The site on ferric aerobactin reductase IutB of Vibrio vulnificus posed a problem of mixed chemistry. Aromatic and aliphatic side chains lay beside arginines, a lysine and exposed backbone, so a binder had to cover nonpolar surface without depriving polar groups of partners. All structures and binding effects described here were predicted by computation, and none was measured.

Target sequence: MSGHSFFEHLFEHSQHVTPYLHGAIKPRPERCAEHGFIHIEHASSDHIRALYESLKLAHPEAGAAYWLTRTWTLLCWQPLYVAFIAIYSCQGLPKLSSMGQHVQPRFVSGYQFDDDEYRQGSEQELIAHAGKELCALFDYFRQEMSLWTRIRPGFTQHLFADGVFGCLVKLSQFYPTLSGDYFLEQARLWLAACQLPEKLIQSLRYDETSRQLSLVRTSCCLVYKCQGRELCRDCPRHPDNKRE

Starting 70-residue minibinder: SRLKELEAKLEALQKKMGFSLFGDDPELFGEAESEPMKEHRRKNRKLYEAFERTKKAYIEEVAKEERERQ

Computed backbone of the complex, before any changes:
């Protein structure tokens, strides 16, 4: 499959997920030309801080833990979604670490790649490469955020695992004919690829009766701290998720 | 067989839906929606409902065949 055809499929499938997930192939702007553009080759700390401050302005009642967690989640959601769409729907992988993203108040929406280069391979090979690239990109986000706030690797490690597993749960909902063993093996591949502790697989459960993979996150998303919002279904604090 | 019929129907619906279920994430996208997002959700609701009915039937058929094997 040519790079042009691969990216046409990727962008089409992304739009089926949500209009917010729109992609393009476009030369990245020169470093001092673009407001609200984040790329691993740029200094993006001010753009990320502006996102955080916009969340604080919109949700002053929610507190700093929410603003921080939400900022991180918004930076990571497009790379994670694109990785899963590319691998499982398009059987390929773009250069995830080189993904440019567009930031707006309270959200991150729109992504781009500099060229049409992509990787082919087995599902396992693509996962291994994706994990390596996501590690590089997410470590860049953490380093840029660390210039203006305390953000620890353990905190981001748990949110990373929760993000990957959230995508796996969604994937399993589309493929009920695939076994629980398949999804648990996928989880192990992703943990290894992302250099995340094996023990985090304990966050996942597979119910043979309902044929459902489910997640209890290691960290609460804290969305419930916003006025009018409830605990997430996968939150460790949710009454249905308490362990005995 | 009934199981193979349900699998084929699931595959057909999966091709139409793509990964649209990933977009049904109120924690990520919030409750306020643009008009394009409302339209996207409306178009996918019918496919999602058909998929959920077929998935439920598939799961029930698997359970039925497992009981008969035992």
């Amino acid at each position: 499959m040519s790079g042009h055809s691969f990216f046409e499929h990727l962008f089409e499938h992304s739009q089926h997920v949500t209009p917010y997930l729109h992609g393009a192939i476009k030369p990245r702007p020169e470093r001092c030309a673009e407001h609200g553009f984040i790329h691993i080759e740029h200094a993006s700390s001010d753009h990320i801080r502006a996102l955080y401050e916009s969340l604080k302005l919109a949700h002053p009642e929610a507190g700093a833990a929410y603003w921080l967690t939400r900022t991180w989640t918004l930076l990571c959601w497009q790379p994670l979604y694109v990785a899963f769409i590319a691998i499982y729907s398009c059987q390929g992988l773009p250069k995830l670490s080189s993904m440019g993203q567009h930031v707006q108040p309270r959200f991150v929406s729109g992504y781009q790649f500099d060229d049409d280069e992509y990787r082919q391979g087995s599902e396992q090979e693509l996962i291994a490469h994706a994990g390596k690239e996501l590690c590089a990109l997410f470590d860049y986000f953490r380093q840029e955020m660390s210039l203006w706030t305390r953000i620890r690797p353990g905190f981001t490690q748990h949110l990373f695992a929760d993000g990957v597993f959230g995508c796996l749960v969604k994937l399993s909902q589309f493929y009920p004919t695939l076994s629980g063993d398949y999804f648990l093996e996928q989880a192990r591949l992703w943990l290894a690829a992302c250099q995340l502790p094996e023990k985090l697989i304990q966050s996942l459960r597979y119910d043979e009766t309902s044929r459902q993979l489910s997640l209890v996150r290691t960290s609460c998303c804290l969305v419930y701290k916003c006025q009018g919002r409830e605990l997430c279904r996968d939150c460790p604090r949710h009454p249905d998720n308490k362990r005995e | 067989s009934r199981l193979k019929e349900l699998e084929a129907k699931l595959e057909a619906l999966q091709k139409k839906m793509g990964f649209s279920l990933f977009g049904d994430d109120p924690e990520l996208f919030g409750e306020a929606e643009s008009e394009p997002m409302k339209e996207h959700r409306r178009k996918n609701r019918k496919l999602y409902e058909a998929f959920e009915r077929t998935k439920k039937a598939y799961i029930e058929e698997v359970a039925k065949e497992e009981r008969e094997r035992q």

In the starting model, binder F19 and F22 on helix 2 lay against a target surface that included Y81, I85, L171 and F174. Binder L28 and F29 on helix 3 met target W77, while helices 1 and 4 reached target P176. Each mutant was built on the best design so far, called the current lead, and compared with it. Swaps always refer to binder residues.

## Mutant 1: L21V/F22W/F29M

L21V/F22W/F29M was predicted to weaken binding greatly. Binder V21 still touched target F174, but W22 lost the backbone hydrogen bond to target Y81 and the packing against Y81, F84, L171 and F174, while reaching I85. Binder M29 kept target Y20 and F107 but gave up T18 and W77. The loss of aromatic packing was a plausible cause, although no single swap could be blamed. The starting design remained the lead.

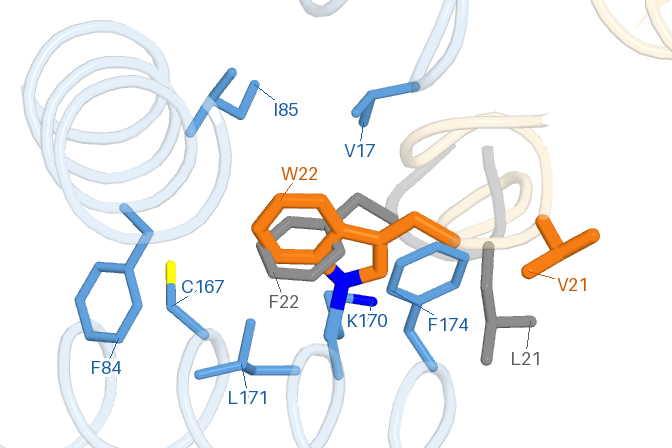
F22W and L21V, with old side chains in gray and new ones in orange, near target V17, I85, K170 and F174 in blue. Here and below, any dashes link polar atoms that lie close in one sampled model; the text goes by what most predictions agree on, which may be fewer bonds.

## Mutant 2: L21F/E27D/H40F

In the L21F/E27D/H40F mutant, predicted binding was about as strong as in the current lead. Binder F21 extended to target K170 and L171, while binder F19 lost target F174 and Y175. Binder D27 kept its backbone hydrogen bond to target R70 but lay near the like charge of target D234. Binder F40 packed on target H16, V17 and P19 without histidine's hydrogen bonds. Gains and losses may have cancelled, and the swaps were not kept.

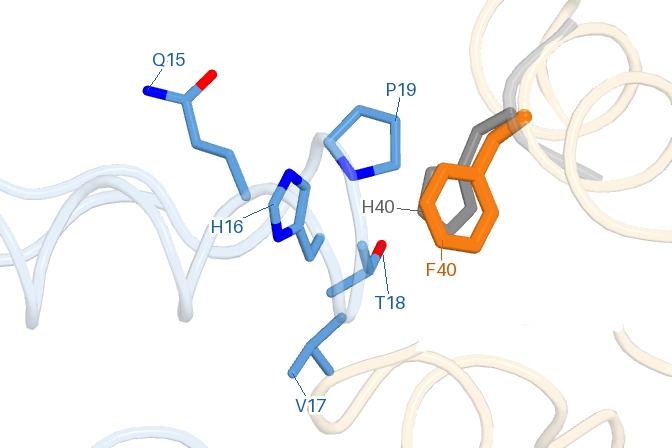
H40F beside the target stretch from Q15 to P19.

## Mutant 3: M17L/S20W/F29W

With M17L/S20W/F29W, binding was expected to fall far below that of the current lead. Binder L17 lost methionine's contact with target F174, whereas W20 gained packing on target Q15 and H16 and a hydrogen bond to the latter. Binder W29 retained the partners of phenylalanine. Elsewhere, binder F19 left target Y88 and L171, and F22 lost its hydrogen bond to target Y81, suggesting that helix 2 had been unsettled. The mutant was discarded.

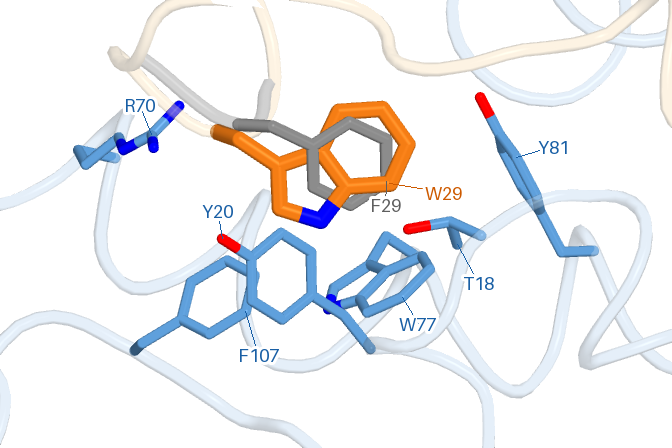
F29W among target T18, Y20, W77 and F107.

## Mutant 4: L21I/L28I/H40W

Introducing L21I/L28I/H40W improved predicted binding slightly. Binder I21 touched target Q173 as well as F174. Binder I28 preserved the backbone hydrogen bond to target R70 and the packing on W77 and Y81, and also reached F107. Binder W40 retained only the hydrogen bond to the backbone of target H16. Isoleucine branches nearer the backbone than leucine and may have fitted these surfaces a little better. All three swaps entered the lead.

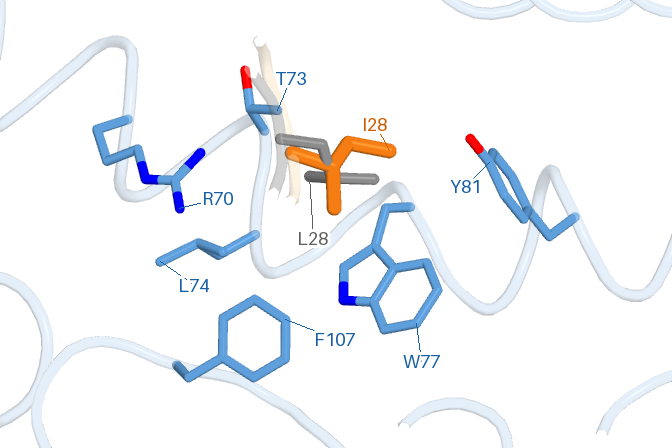
L28I near target R70, W77, Y81 and F107.

## Mutant 5: F19Y/I21M

When F19Y/I21M was modeled, the complex was strongly destabilized. Binder Y19 lost target I85, Y88 and L171 and picked up H13, while binder M21 took over the contacts with I85 and L171. Binder F22 lost its hydrogen bond to target Y81. Burying a hydroxyl among nonpolar groups is costly, which might explain the altered packing, but competition from methionine was also possible. Neither swap was retained.

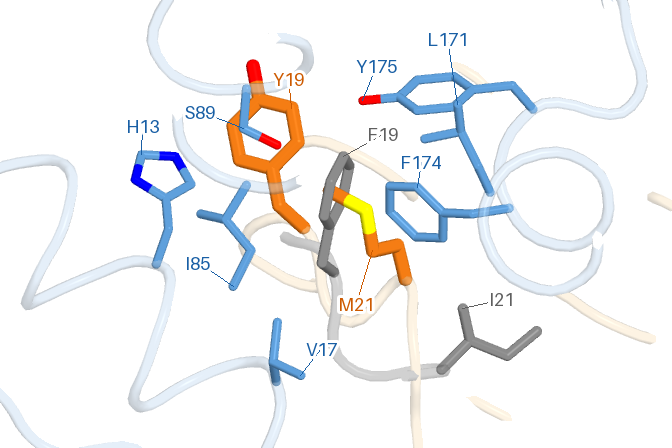
F19Y and I21M with target H13, I85, S89, L171, F174 and Y175.

## Mutant 6: E27Y/Y58S

E27Y/Y58S greatly weakened computed binding. In the current lead, binder E27 formed a salt bridge with target R217. Tyrosine replaced it with hydrogen bonds to target T73 and R217 and broader packing. Binder Y58 had covered target P176, T177 and R211, whereas serine only grazed T177. The new contacts apparently could not repay the loss of the charge pair, the ring on helix 4, or both, and the lead stood.

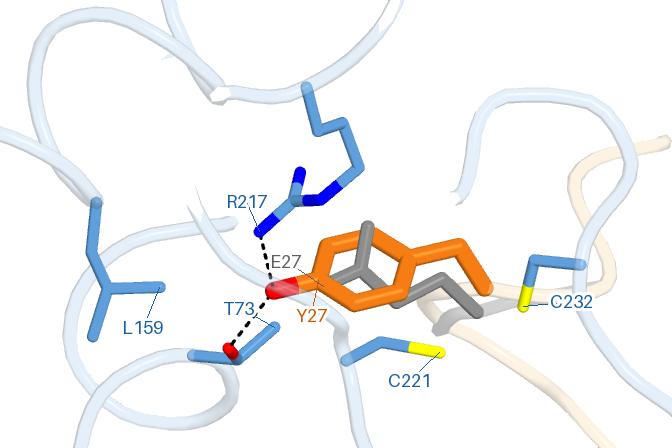
E27Y near target T73, R217, C221 and C232.

## Mutant 7: G18V/K55Y/I59S

In the G18V/K55Y/I59S mutant, predicted binding was far weaker than in the current lead. In the lead, binder K55 hydrogen-bonded to the backbone of target Q173, I59 rested on target S210 and R211, and G18 occupied a loop. Valine may have strained that loop, or the other swaps may have loosened helix 4. The mutant could not be placed reliably on the target, however, so its contacts were unknown. It was set aside.

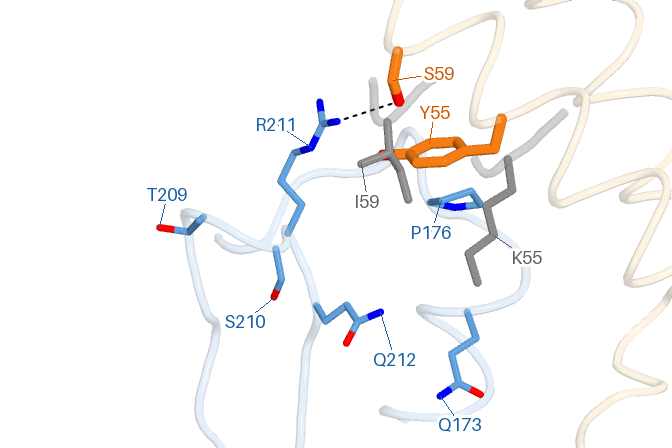
K55Y and I59S with target Q173, P176, S210 and R211.

## Mutant 8: F22W/E39K

With F22W/E39K, binding was expected to decrease slightly. Binder W22 this time kept the hydrogen bond to target Y81 and most of the packing, exchanging V17 for I85. Binder position 39 had no lasting contact in either form. The pocket thus seemed able to admit an indole without evident benefit, so tryptophan alone probably did not explain the large loss in mutant 1. The lead was unchanged.

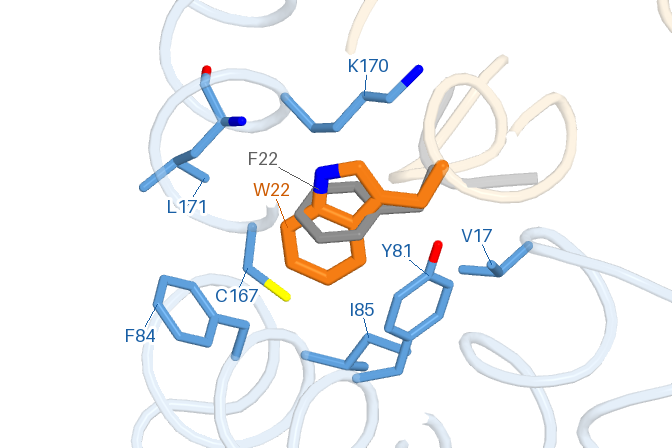
F22W among target Y81, F84, I85, C167, K170 and L171.

## Mutant 9: E7L/D25Q/E27Q

Introducing E7L/D25Q/E27Q weakened predicted binding. Binder position 7 only brushed target T177 before and after, and Q25 kept aspartate's hydrogen bond to target Y81 and packing on K170. Binder Q27 held its backbone hydrogen bond to target R70 but lost the salt bridge to R217. Removing negative charge opposite a basic surface was a likely cause, consistent with mutant 6. The swaps were dropped.

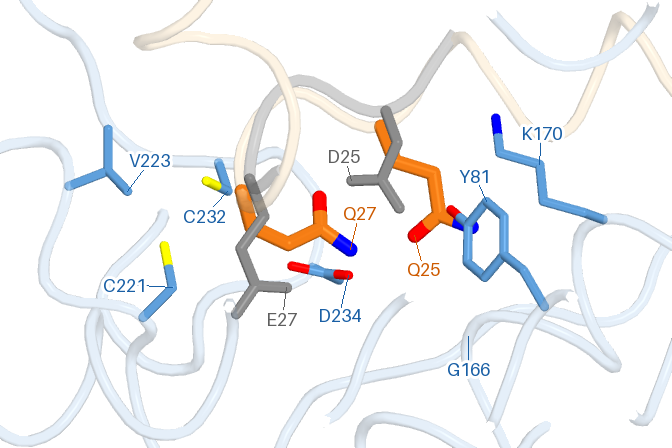
E27Q and D25Q near target Y81, K170, C221 and C232.

## Mutant 10: F19M/G23Y

When F19M/G23Y was modeled, the stability of the complex was essentially unaffected. Binder M19 retained only target F174 from the broad surface that phenylalanine had covered. Binder Y23 packed on target V17 and T18, where glycine had offered almost nothing. The new ring may have compensated, or F19 may have mattered less than its contacts implied. The current lead was retained.

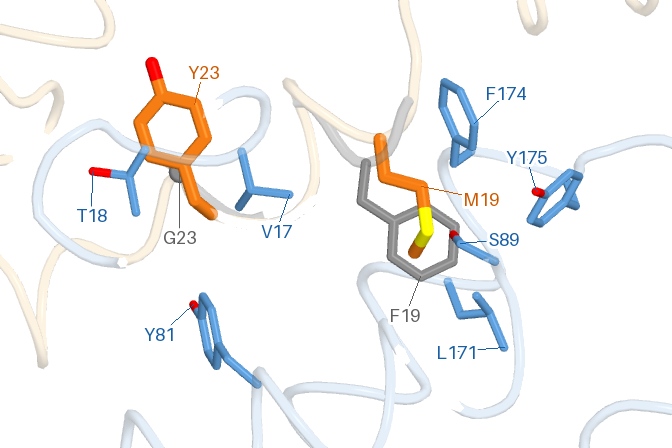
F19M and G23Y with target V17, T18, L171, F174 and Y175.

## Mutant 11: E31D/A32L

E31D/A32L was predicted to strengthen binding. In the loop after helix 3, shortening the binder's acid at position 31 moved its salt bridge from target R229 to R70. Binder A32 had made no persistent contact, whereas leucine reached target Y20 and F107, rings that binder F29 also used. Extending this nonpolar cluster was a reasonable explanation, although the swaps were not tested separately. Both were carried forward.

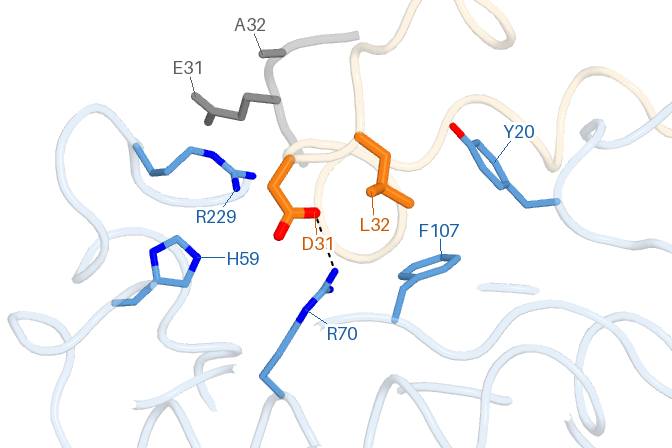
E31D and A32L, with the old binder laid onto the new pose, near target Y20, R70, F107 and R229.

## Mutant 12: E11A/S20A

In the E11A/S20A mutant, computed binding roughly matched that of the current lead. Binder position 11 had no stable partner, and position 20 only skimmed target H16 and V17 as either serine or alanine. Neither polar side chain appeared to contribute much, and the swaps were not adopted.

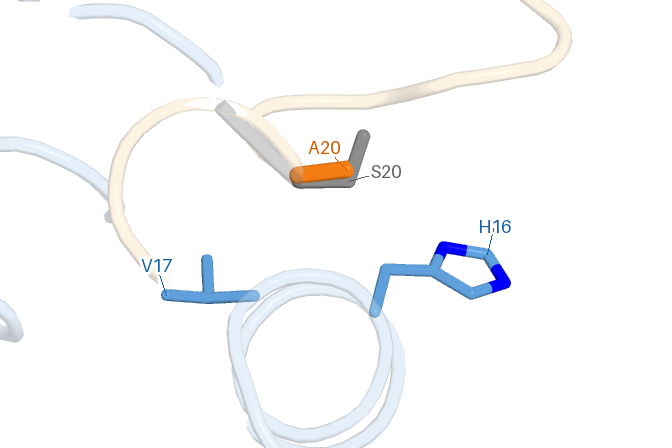
S20A beside target H16 and V17.

## Mutant 13: K4A/K9Q/R45K

With K4A/K9Q/R45K, binding was expected to stay about level. None of these binder positions engaged the target steadily before or after. The salt bridge from binder D31 to target R70 disappeared without evident cost, hinting that it was not the main source of the gain in mutant 11. The lead stayed as it was.

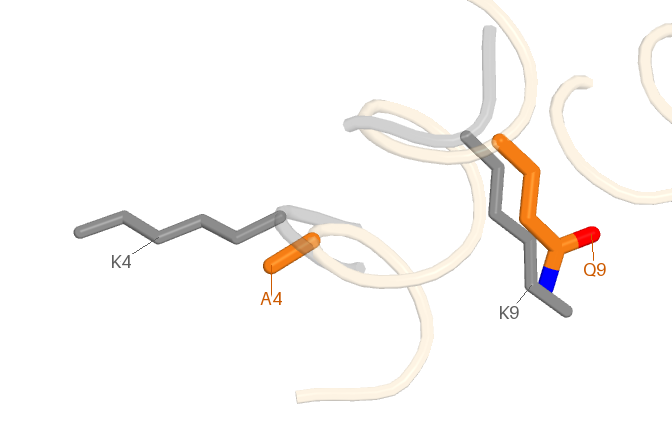
K4A and K9Q, with no target residue close enough to be drawn.

## Mutant 14: S20A/S34D/Y48F

Introducing S20A/S34D/Y48F improved predicted binding. Binder D34 hydrogen-bonded to target Y20, as serine had, and a carboxylate may have been the stronger acceptor for that hydroxyl. Binder A20 remained marginal, as in mutant 12, and position 48 still had no lasting contact. Elsewhere, binder L10 gained packing on target P176, and W40 a hydrogen bond to the backbone of target V17. The contacts did not single out a cause, and all three swaps joined the lead.

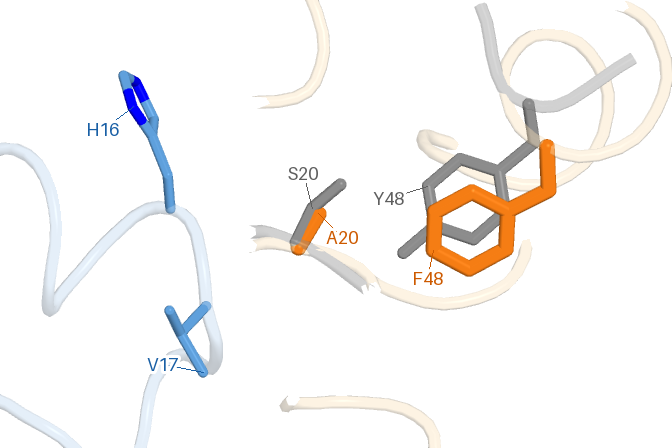
S20A and Y48F, with target H16 and V17.

## Mutant 15: E33N/E61Q

When E33N/E61Q was modeled, the complex was slightly stabilized. Each swap replaced a binder acid with a neutral amide, one in the loop and one on helix 4. Neither position held a steady contact before or after, so the interface did not explain this small gain. Both swaps were kept.

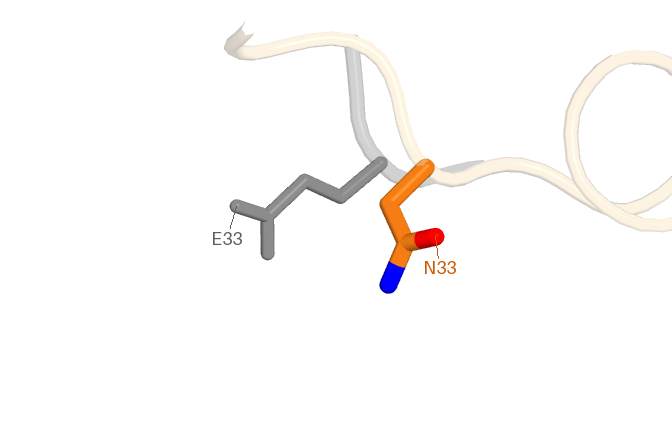
E33N, with no target residue near enough to be shown.

## The resulting design and the demands of the site

Mutant 15 was the best design overall, with a confidently modeled interface and far better predicted binding than the start. It carried S20A/L21I/L28I/E31D/A32L/E33N/S34D/H40W/Y48F/E61Q.

Final sequence: SRLKELEAKLEALQKKMGFAIFGDDPEIFGDLNDEPMKEWRRKNRKLFEAFERTKKAYIEQVAKEERERQ

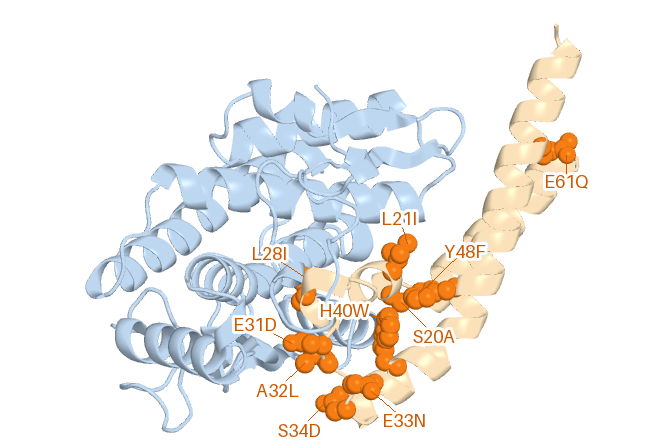
The whole final complex, with the target in pale blue, the binder in pale orange and side chains that differ from the start as orange spheres.

The predictions favored a binder with two nonpolar clusters. In one, binder F19, I21 and F22 covered the target helices bearing Y81 and F174. In the other, binder I28, F29 and L32 covered target Y20, W77 and F107. Phenylalanine and branched aliphatic side chains suited these surfaces. Around them, the favored design placed acids at binder positions 25, 27, 31 and 34, facing target K170, R217, R70 and Y20 respectively. Helix 4 supplied hydrogen-bond donors to the target backbone at positions 40 and 55, and bulky packing groups at 58 and 59.

Because every swap came with others, the cautions rested on combinations. The predictions disfavored mutants that neutralized binder E27, replaced F29, paired tyrosine at 19 with methionine at 21, or reduced Y58 or I59 to serine. Enlarging F22 or F29 to tryptophan brought no evident benefit. They favored instead keeping those phenylalanines and their neighboring acids while extending nonpolar contact from the adjacent loop.